Engineer: The target is a stress-response A/B barrel domain-containing protein: MAITHVVIFSFKPDISDTDREHALNSLREIKDKALHPTTGKPLAKSLTGGKNNSPKNFNQKGYQYAFTWEFDSAEDCDYYTFKDPYHSLITPVVLNAVKNVIVVDYTPGEW

The starting binder is a nanobody: QLQLQESGPGLVKPSETLSLTCTVSGGPLLSKHVYLGWIRQPPGKGLEWIGHIDDSGSTSYEPSLENRVTISVDTSKNQFSLKLSSVTAADTAVYYCARWSALLLTFHRGQGTLVTVSS

Computed backbone of the complex, before any changes:
Amino acid sequence: MAITHVVIFSFKPDISDTDREHALNSLREIKDKALHPTTGKPLAKSLTGGKNNSPKNFNQKGYQYAFTWEFDSAEDCDYYTFKDPYHSLITPVVLNAVKNVIVVDYTPGEW
Amino acid sequence: QLQLQESGPGLVKPSETLSLTCTVSGGPLLSKHVYLGWIRQPPGKGLEWIGHIDDSGSTSYEPSLENRVTISVDTSKNQFSLKLSSVTAADTAVYYCARWSALLLTFHRGQGTLVTVSS
Repeated sequence: MAITHVVIFSFKPDISDTDREHALNSLREIKDKALHPTTGKPLAKSLTGGKNNSPKNFNQKGYQYAFTWEFDSAEDCDYYTFKDPYHSLITPVVLNAVKNVIVVDYTPGEW
Repeated sequence: QLQLQESGPGLVKPSETLSLTCTVSGGPLLSKHVYLGWIRQPPGKGLEWIGHIDDSGSTSYEPSLENRVTISVDTSKNQFSLKLSSVTAADTAVYYCARWSALLLTFHRGQGTLVTVSS
């Protein structure tokens, strides 16, 4: 079953511009660098992301960015999360830079 | 209350091996989906990942460093270590040990230790 993987986060207020951009660039490169171990194709069918531009009164917790991945299966999402070498490489850089993060996974159409 | 503390020499001569130890207190060194790793910050630059070891003992290293880097674990002492061989001035940085979980999205880092490579 397909999985939509949603990550929403804010950076620490004192993070340098260099570290912010490094984290964002690392996340943007996931589609091209996180590859299925058997097929060599991207683990994620698609990746989109961007800066939060919601009205400020809707974002009282201060979240700044959202990224969304689409995976063909829960197995691919689990591999990406726990086994993929590229994800493992960037996770400490991203987690060191973020203040708060929310992760939500769902199967499209299941309510 | 999980805490990490780096220890090791702050001055290393060129061509020698940089050796650091991280002691973990207030919790277990490893659990499922936990990574133990080293990152560094050279003067005036951003954080750089050096490598890590996962809960199965599998290692991953930054490709440009992999010929010079070894990360190892000593569970009996609740410690893990970094060895970086053949150092040059480019290896001068503040070194941090870190423990994180991709499952829980937790991240704990030491306070950092400056290692200067100088003759």

Where do they meet?

Analyst: Mainly on a helical target surface from Thr81 to Asn96, along with Val101 and Val103 on a strand and Asp19 and His22 on another helix. Numbering is sequential along each chain, not by an antibody scheme. All structures and outcomes here are computed rather than measured.

Engineer: Binder Tyr35 hydrogen-bonds to the target's Phe82 backbone, and Leu105 touches target Val101 and Val103. Will Tyr35 to Leu with Leu105 to Val strengthen predicted binding?

Analyst: No, it stays about as strong, so the start remains the parent, the design each round builds on. Leu35 has no lasting contact and Val105 reaches only target Val101. New framework contacts may compensate.

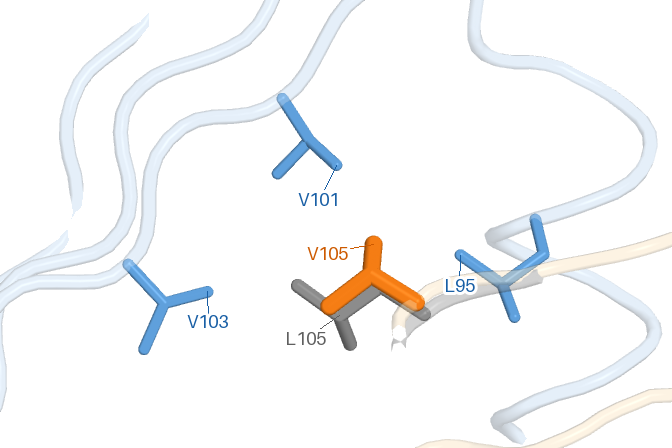
Leu105 to Val near target Leu95, Val101 and Val103, with the old side chain gray, the new orange and the target blue. Dashes in these pictures mark polar contacts in a single prediction; the text counts only contacts that most of the models share.

Engineer: In CDR3, Leu103 rests on target Phe82, and Phe107 on Pro92, Leu95 and Asn96. Would Leu103 to Ser with Phe107 to Gly beat the parent?

Analyst: Probably not; it is predicted to fall short. No reliable pose emerges, plausibly because two hydrophobic contacts go at once.

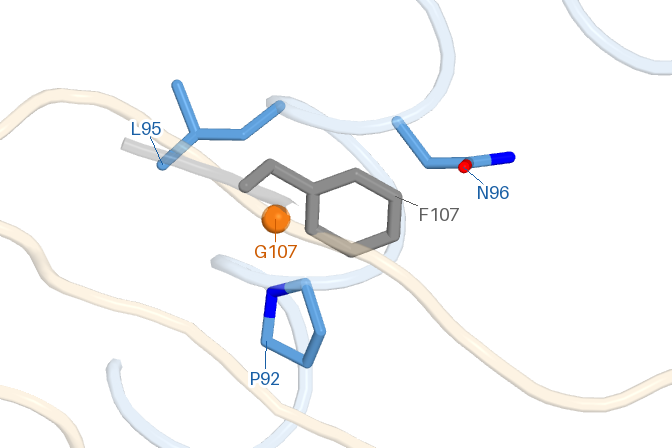
Phe107 to Gly near target Pro92, Leu95 and Asn96.

Engineer: His33 touches target Phe82, His52 target Ser88, and Trp100 target Thr91, Pro92 and Leu95. What would you anticipate from His33 to Tyr, His52 to Gln and Trp100 to Tyr?

Analyst: Essentially no predicted change. Tyr33 keeps its partner, Gln52 hydrogen-bonds to target Ser88, and Tyr100 loses target Leu95. Gains and losses may cancel.

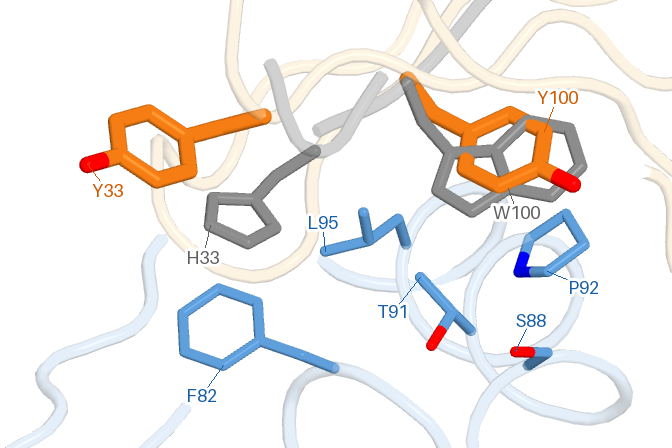
Trp100 to Tyr and His33 to Tyr near target Phe82, Thr91 and Pro92.

Engineer: With His52 on target Ser88 and Leu103 on target Phe82, is His52 to Gln plus Leu103 to Val expected to bind worse?

Analyst: No, better, and it becomes the parent. Binder Val103 keeps Phe82, while Gln52 only grazes Ser88. In the framework, Ile39 meets target Pro92, Gln41 hydrogen-bonds to target Asp19, and Leu47's backbone bond moves from Asp19 to target His22. Smaller side chains may let the binder settle differently.

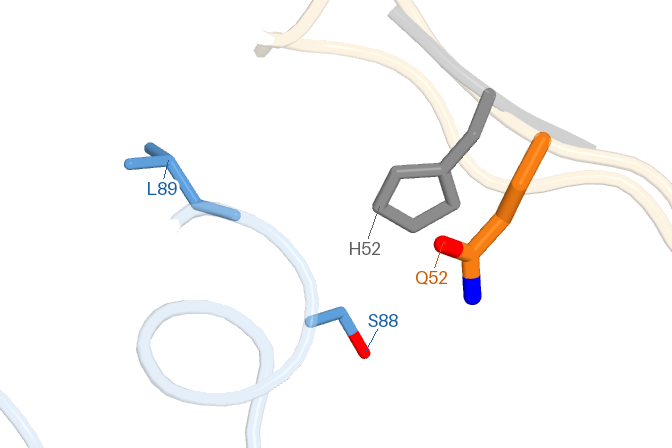
His52 to Gln near target Ser88 and Leu89.

Engineer: Trp100 and Phe107 share target Pro92 and Leu95, and Leu105 covers the target's strand valines. Will Trp100 to Gly, Leu105 to Phe and Phe107 to Pro tighten modelled binding?

Analyst: No, it is predicted to be far weaker, with no dependable pose. Removing both rings from the helix probably strips the interface's core.

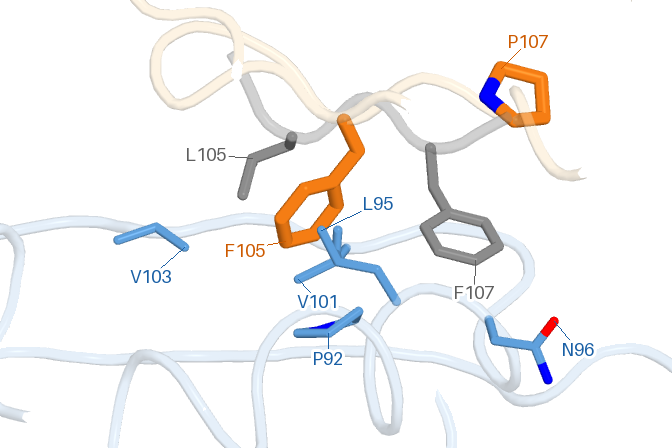
Leu105 to Phe and Phe107 to Pro, overlaid on the parent's pose, near target Pro92, Leu95 and Val101.

Engineer: His33 grazes target Phe82, Ala102 grazes target His87 and Thr91, and Phe107 covers target Pro92, Leu95 and Asn96. Would His33 to Tyr, Ala102 to Gly and Phe107 to Leu beat the parent?

Analyst: Most likely, yes, by prediction, and all three carry forward. Tyr33 lies against Phe82, while Gly102 and Leu107 keep the old contacts. Binder Tyr35 and Trp100 gain target Ser88, and binder Val103 gains target Thr81, though Trp49 and Leu105 lose contacts. A slimmer CDR3 may seat more closely, but no single substitution can be credited.

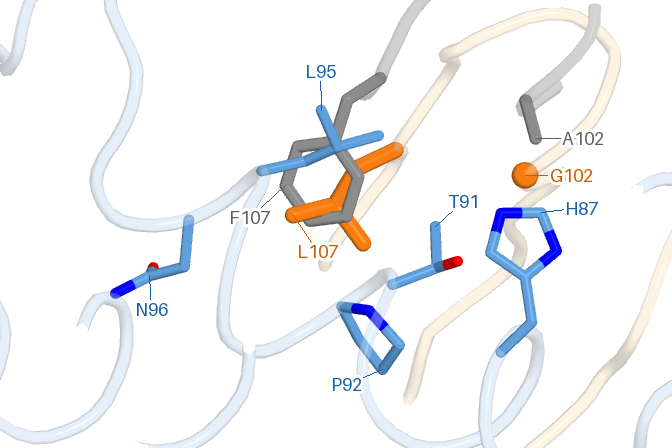
Phe107 to Leu and Ala102 to Gly near target His87, Thr91, Pro92 and Leu95.

Engineer: Binder Val103 touches target Thr81 and Phe82, and Leu107 target Pro92, Leu95 and Asn96. What should Val103 to Arg with Leu107 to Phe bring?

Analyst: A large predicted decline. Phe107 keeps those partners, but Arg103 loses Thr81, and binder Tyr35 and Trp100 release target Ser88. The added bulk or charge may displace the loop.

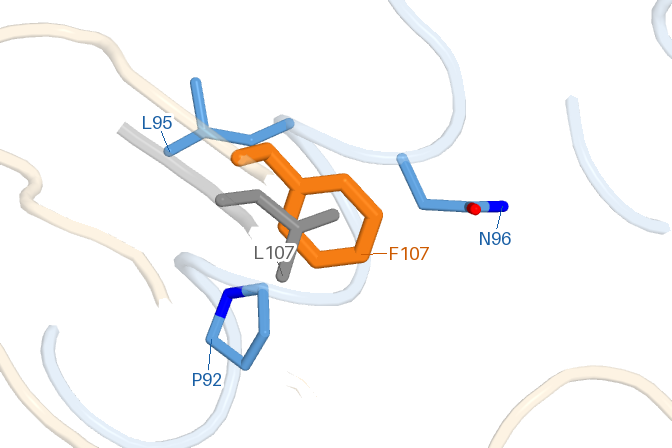
Leu107 to Phe near target Pro92, Leu95 and Asn96.

Engineer: Ser58 has no stable contact, while Trp100 covers target Thr91 and Pro92 and hydrogen-bonds to Ser88's backbone. Is Ser58 to Lys with Trp100 to Tyr predicted to bind worse?

Analyst: No, better, making it the new parent. Lys58 also has no stable partner, and Tyr100 keeps the packing without the hydrogen bond. The contacts don't explain the gain.

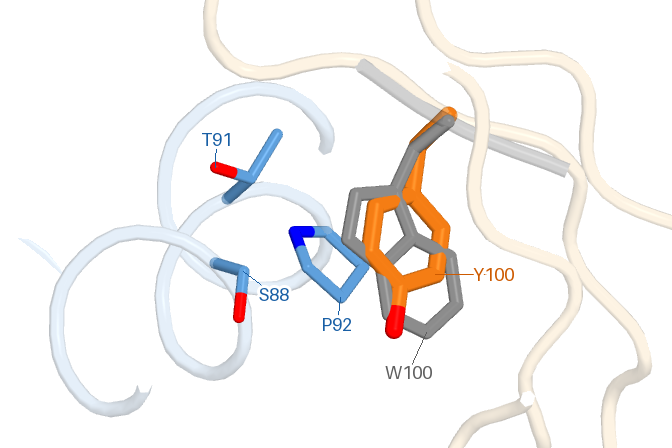
Trp100 to Tyr near target Ser88, Thr91 and Pro92.

Engineer: Gln52 now hydrogen-bonds to target Ser88, Tyr100 covers target Thr91 and Pro92, and binder Val103 target Thr81 and Phe82. Will Gln52 to Ser, Tyr100 to Gln and Val103 to Thr strengthen predicted engagement?

Analyst: No, it weakens greatly, and the placement is uncertain. These polar replacements probably cover the target's proline and phenylalanine poorly.

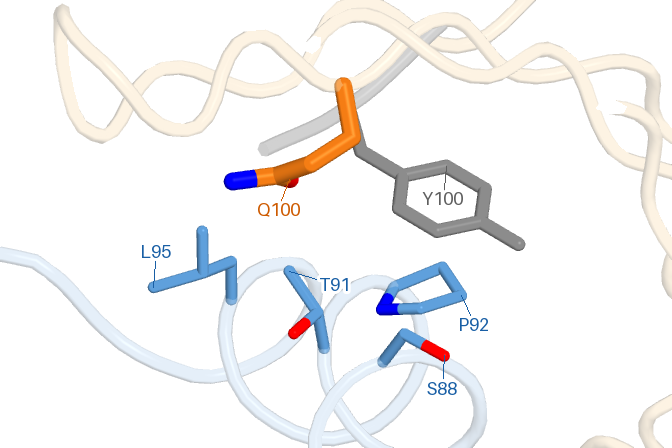
Tyr100 to Gln, overlaid on the parent's pose, near target Thr91 and Pro92.

Engineer: Ser101 brushes target Thr91 and Leu95, and Gly102 target His87 and Thr91. Would Ser101 to Asp with Gly102 to Asn outdo the parent?

Analyst: Probably not; it is predicted to fall far short, without a settled pose. Larger polar groups may be hard to accommodate against the helix.

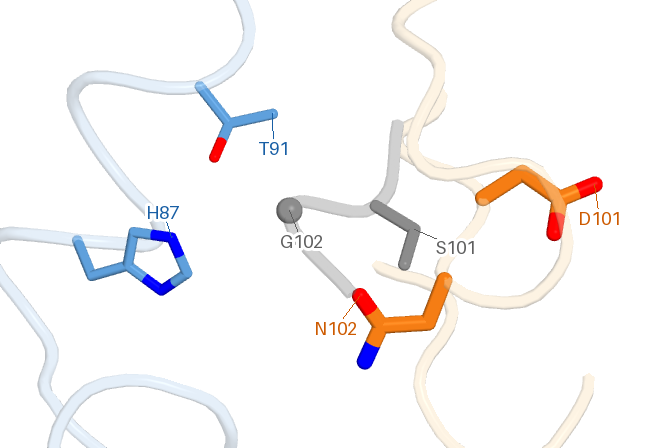
Gly102 to Asn and Ser101 to Asp, overlaid on the parent's pose, near target His87 and Thr91.

Engineer: Binder Tyr100 and Leu107 flank target Pro92, and binder Val103 meets target Thr81 and Phe82. What would you expect from Tyr100 to Arg, Val103 to Ile and Leu107 to Phe?

Analyst: A steep predicted decline, with no trustworthy pose. Charge on a largely nonpolar patch is one suspect, extra bulk another.

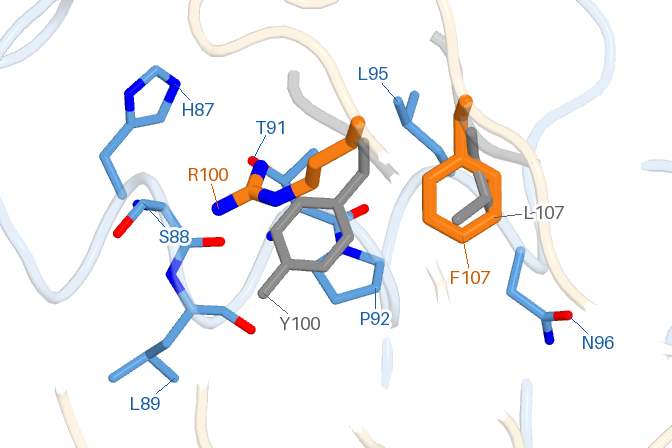
Tyr100 to Arg and Leu107 to Phe, overlaid on the parent's pose, near target Thr91, Pro92 and Leu95.

Engineer: Tyr35 touches target Ser88, Gly102 skims target His87 and Thr91, and Leu105 meets target Val101. Is Tyr35 to Ser with Gly102 to Tyr and Leu105 to Ile expected to bind worse?

Analyst: Yes, far worse. Tyr102 presses against target Phe82, His87 and Thr91, and Ile105 adds target Val103, but Ser35 loses contact and binder Val103 leaves target Thr81. The new packing may come at the cost of the loop's fit.

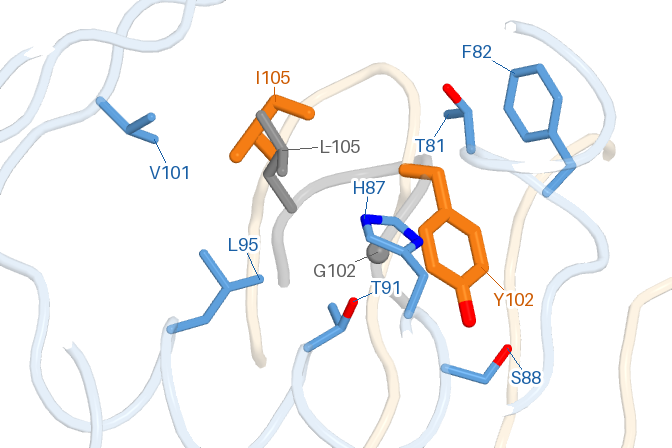
Gly102 to Tyr and Leu105 to Ile near target Phe82, His87, Thr91 and Val101.

Engineer: Tyr100 covers target Thr91 and Pro92, while Ser101 and Thr106 brush target Leu95. Will Tyr100 to Arg, Ser101 to Thr and Thr106 to Ile strengthen modelled binding?

Analyst: No, it is predicted to be much weaker, with no clear placement. Losing the ring at 100 may be responsible, though this round doesn't isolate it.

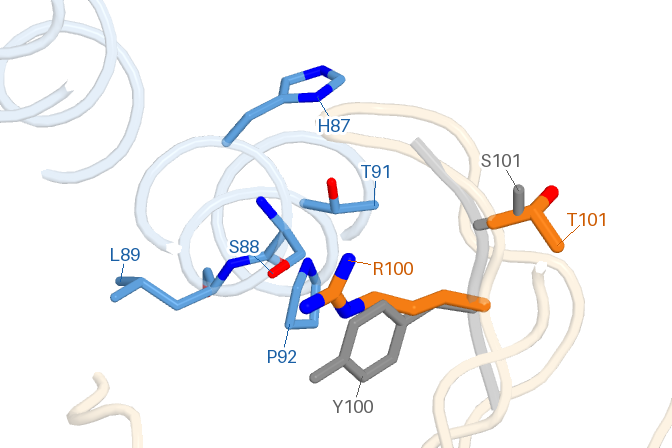
Tyr100 to Arg and Ser101 to Thr, overlaid on the parent's pose, near target Ser88, Thr91 and Pro92.

Engineer: Tyr33 lies on target Phe82, and Gln52 bonds to target Ser88. Would Tyr33 to Ile with Gln52 to Ser beat the parent?

Analyst: Probably not; the prediction puts it far behind, its pose unresolved. Isoleucine gives up an aromatic pairing, and serine may be too short for the bond.

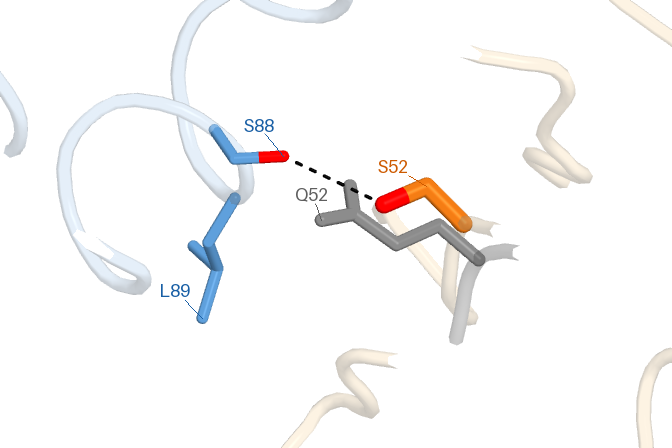
Gln52 to Ser near target Ser88 and Leu89.

Engineer: Gln52 has that same bond, and Gly102 skims target His87 and Thr91. What do you anticipate from Gln52 to His with Gly102 to Leu?

Analyst: A large computed decline. His52 only grazes target Ser88. Leu102 reaches target Phe82 and Thr91, but binder Tyr33, Tyr35 and Val103 each lose a contact, and binder Lys58 nears the like-charged target Lys83. Leucine may act as a wedge.

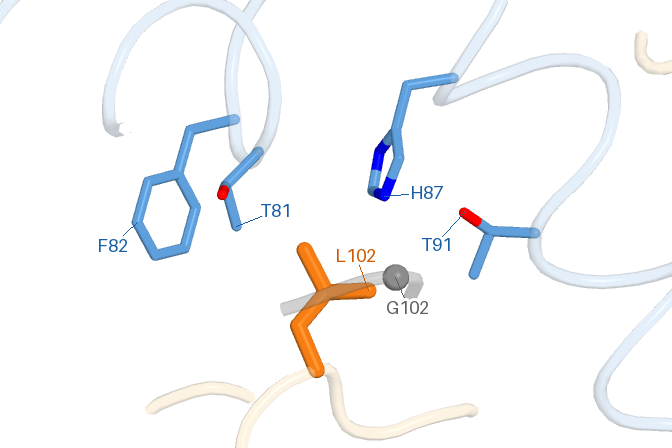
Gly102 to Leu near target Phe82, His87 and Thr91.

Engineer: Tyr100 and, lightly, Ser101 touch target Thr91, and binder Val103 touches target Thr81 and Phe82. Is Tyr100 to Arg with Ser101 to Asp and Val103 to Leu predicted to bind worse?

Analyst: Yes, far worse, with no credible pose. Burying two new charges could be costly.

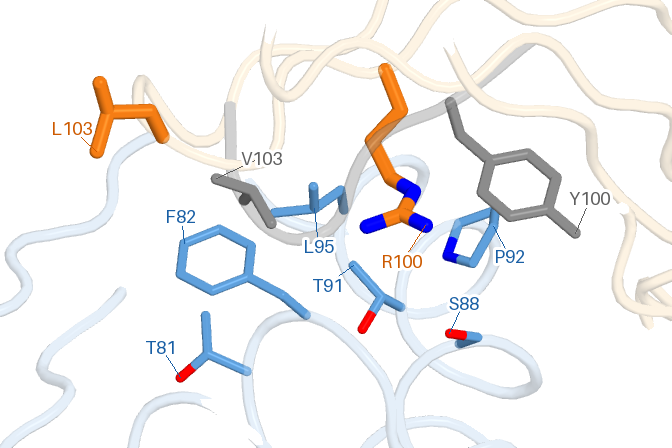
Tyr100 to Arg and Val103 to Leu near target Phe82, Thr91 and Pro92.

Engineer: Tyr100 covers target Thr91 and Pro92, and Leu107 target Pro92, Leu95 and Asn96. Will Tyr100 to Asn with Leu107 to Met strengthen predicted binding?

Analyst: No, it drops sharply, leaving the pose in doubt. Small, polar asparagine and flexible methionine probably enclose Pro92 less well.

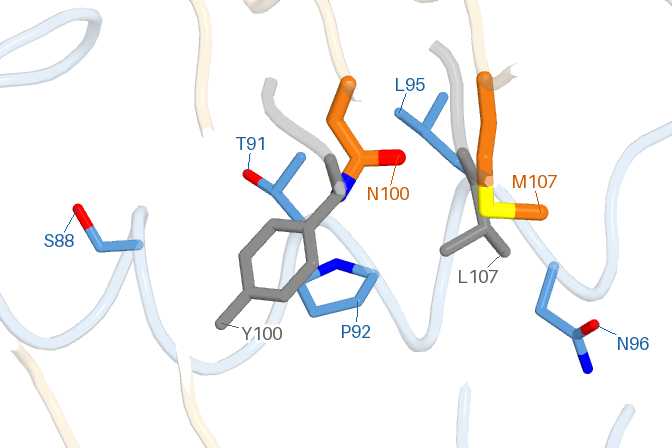
Leu107 to Met and Tyr100 to Asn near target Thr91, Pro92 and Leu95.

Engineer: Tyr35 rests on target Ser88, and Leu107 on that same Pro92 patch. Would Tyr35 to Trp with Leu107 to Pro surpass the parent?

Analyst: Probably not; it is predicted to trail badly, with no reliable placement. Proline may distort the backbone, and tryptophan may crowd the helix.

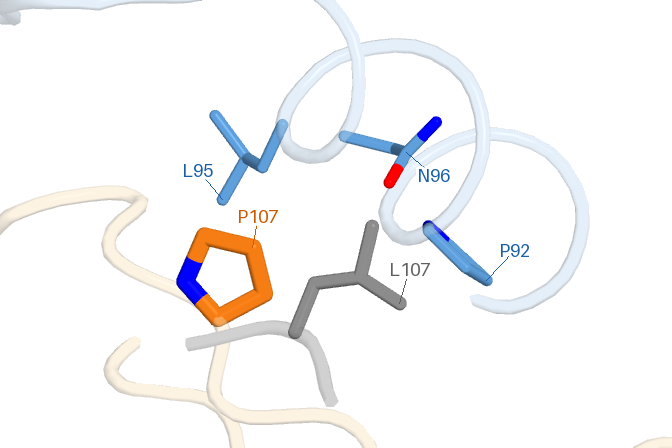
Leu107 to Pro near target Pro92, Leu95 and Asn96.

Engineer: Gln52 bonds to target Ser88, and Tyr100 covers target Thr91 and Pro92. What would the reversions Gln52 to His and Tyr100 to Trp bring?

Analyst: A large predicted decline. Yet His52 keeps the bond and adds packing against target Ser88 and Leu89, while Trp100 retains the packing and bonds to Ser88's backbone. The contacts don't account for this result.

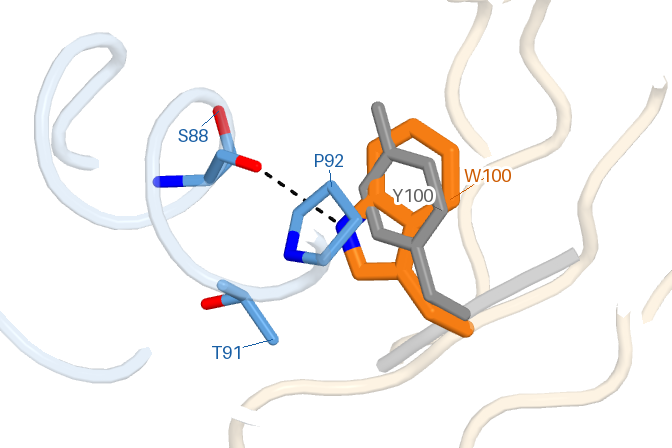
Tyr100 to Trp near target Ser88, Thr91 and Pro92.

Engineer: Which design is best overall?

Analyst: The parent carrying His33 to Tyr, His52 to Gln, Ser58 to Lys, Trp100 to Tyr, Ala102 to Gly, Leu103 to Val and Phe107 to Leu. It is predicted to bind far better than the start, with moderate confidence in its interface.

Its sequence is: QLQLQESGPGLVKPSETLSLTCTVSGGPLLSKYVYLGWIRQPPGKGLEWIGQIDDSGKTSYEPSLENRVTISVDTSKNQFSLKLSSVTAADTAVYYCARYSGVLLTLHRGQGTLVTVSS

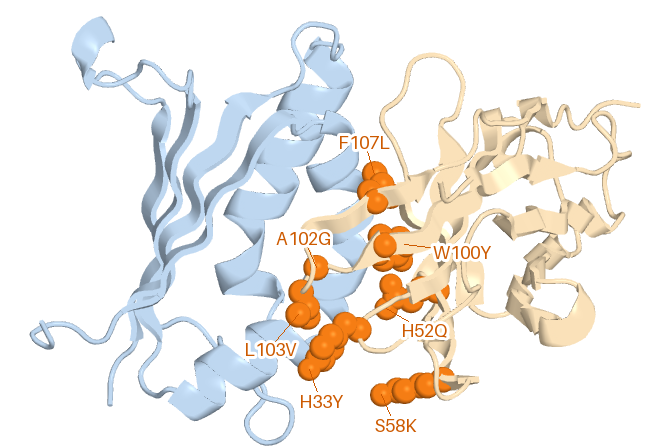
The final complex, with the target pale blue, the binder pale orange and side chains differing from the start as orange spheres.

Engineer: What does this target want from a binder?

Analyst: The predictions favor uncharged, closely fitting cover for two patches. Binder Tyr100 and Leu107, helped by framework Ile39, surround target Pro92 and its neighbors, while aromatic Tyr33 and compact Val103 of the binder meet target Phe82. Between the patches, they favor tiny Gly102, with Gln52 hydrogen-bonding to target Ser88 and Tyr35 resting against it. At the edges, binder Leu105 touches target Val101, and framework Leu47 and Arg109 hydrogen-bond to target His22 and Asn96 respectively.

They disfavor designs with a nonaromatic residue at binder position 100, bulk at 102, polar or charged side chains at 103, aspartate at 101, or glycine or proline at 107. Substitutions always come in groups here, so these preferences are inferences, and extra contacts alone don't ensure better predicted binding.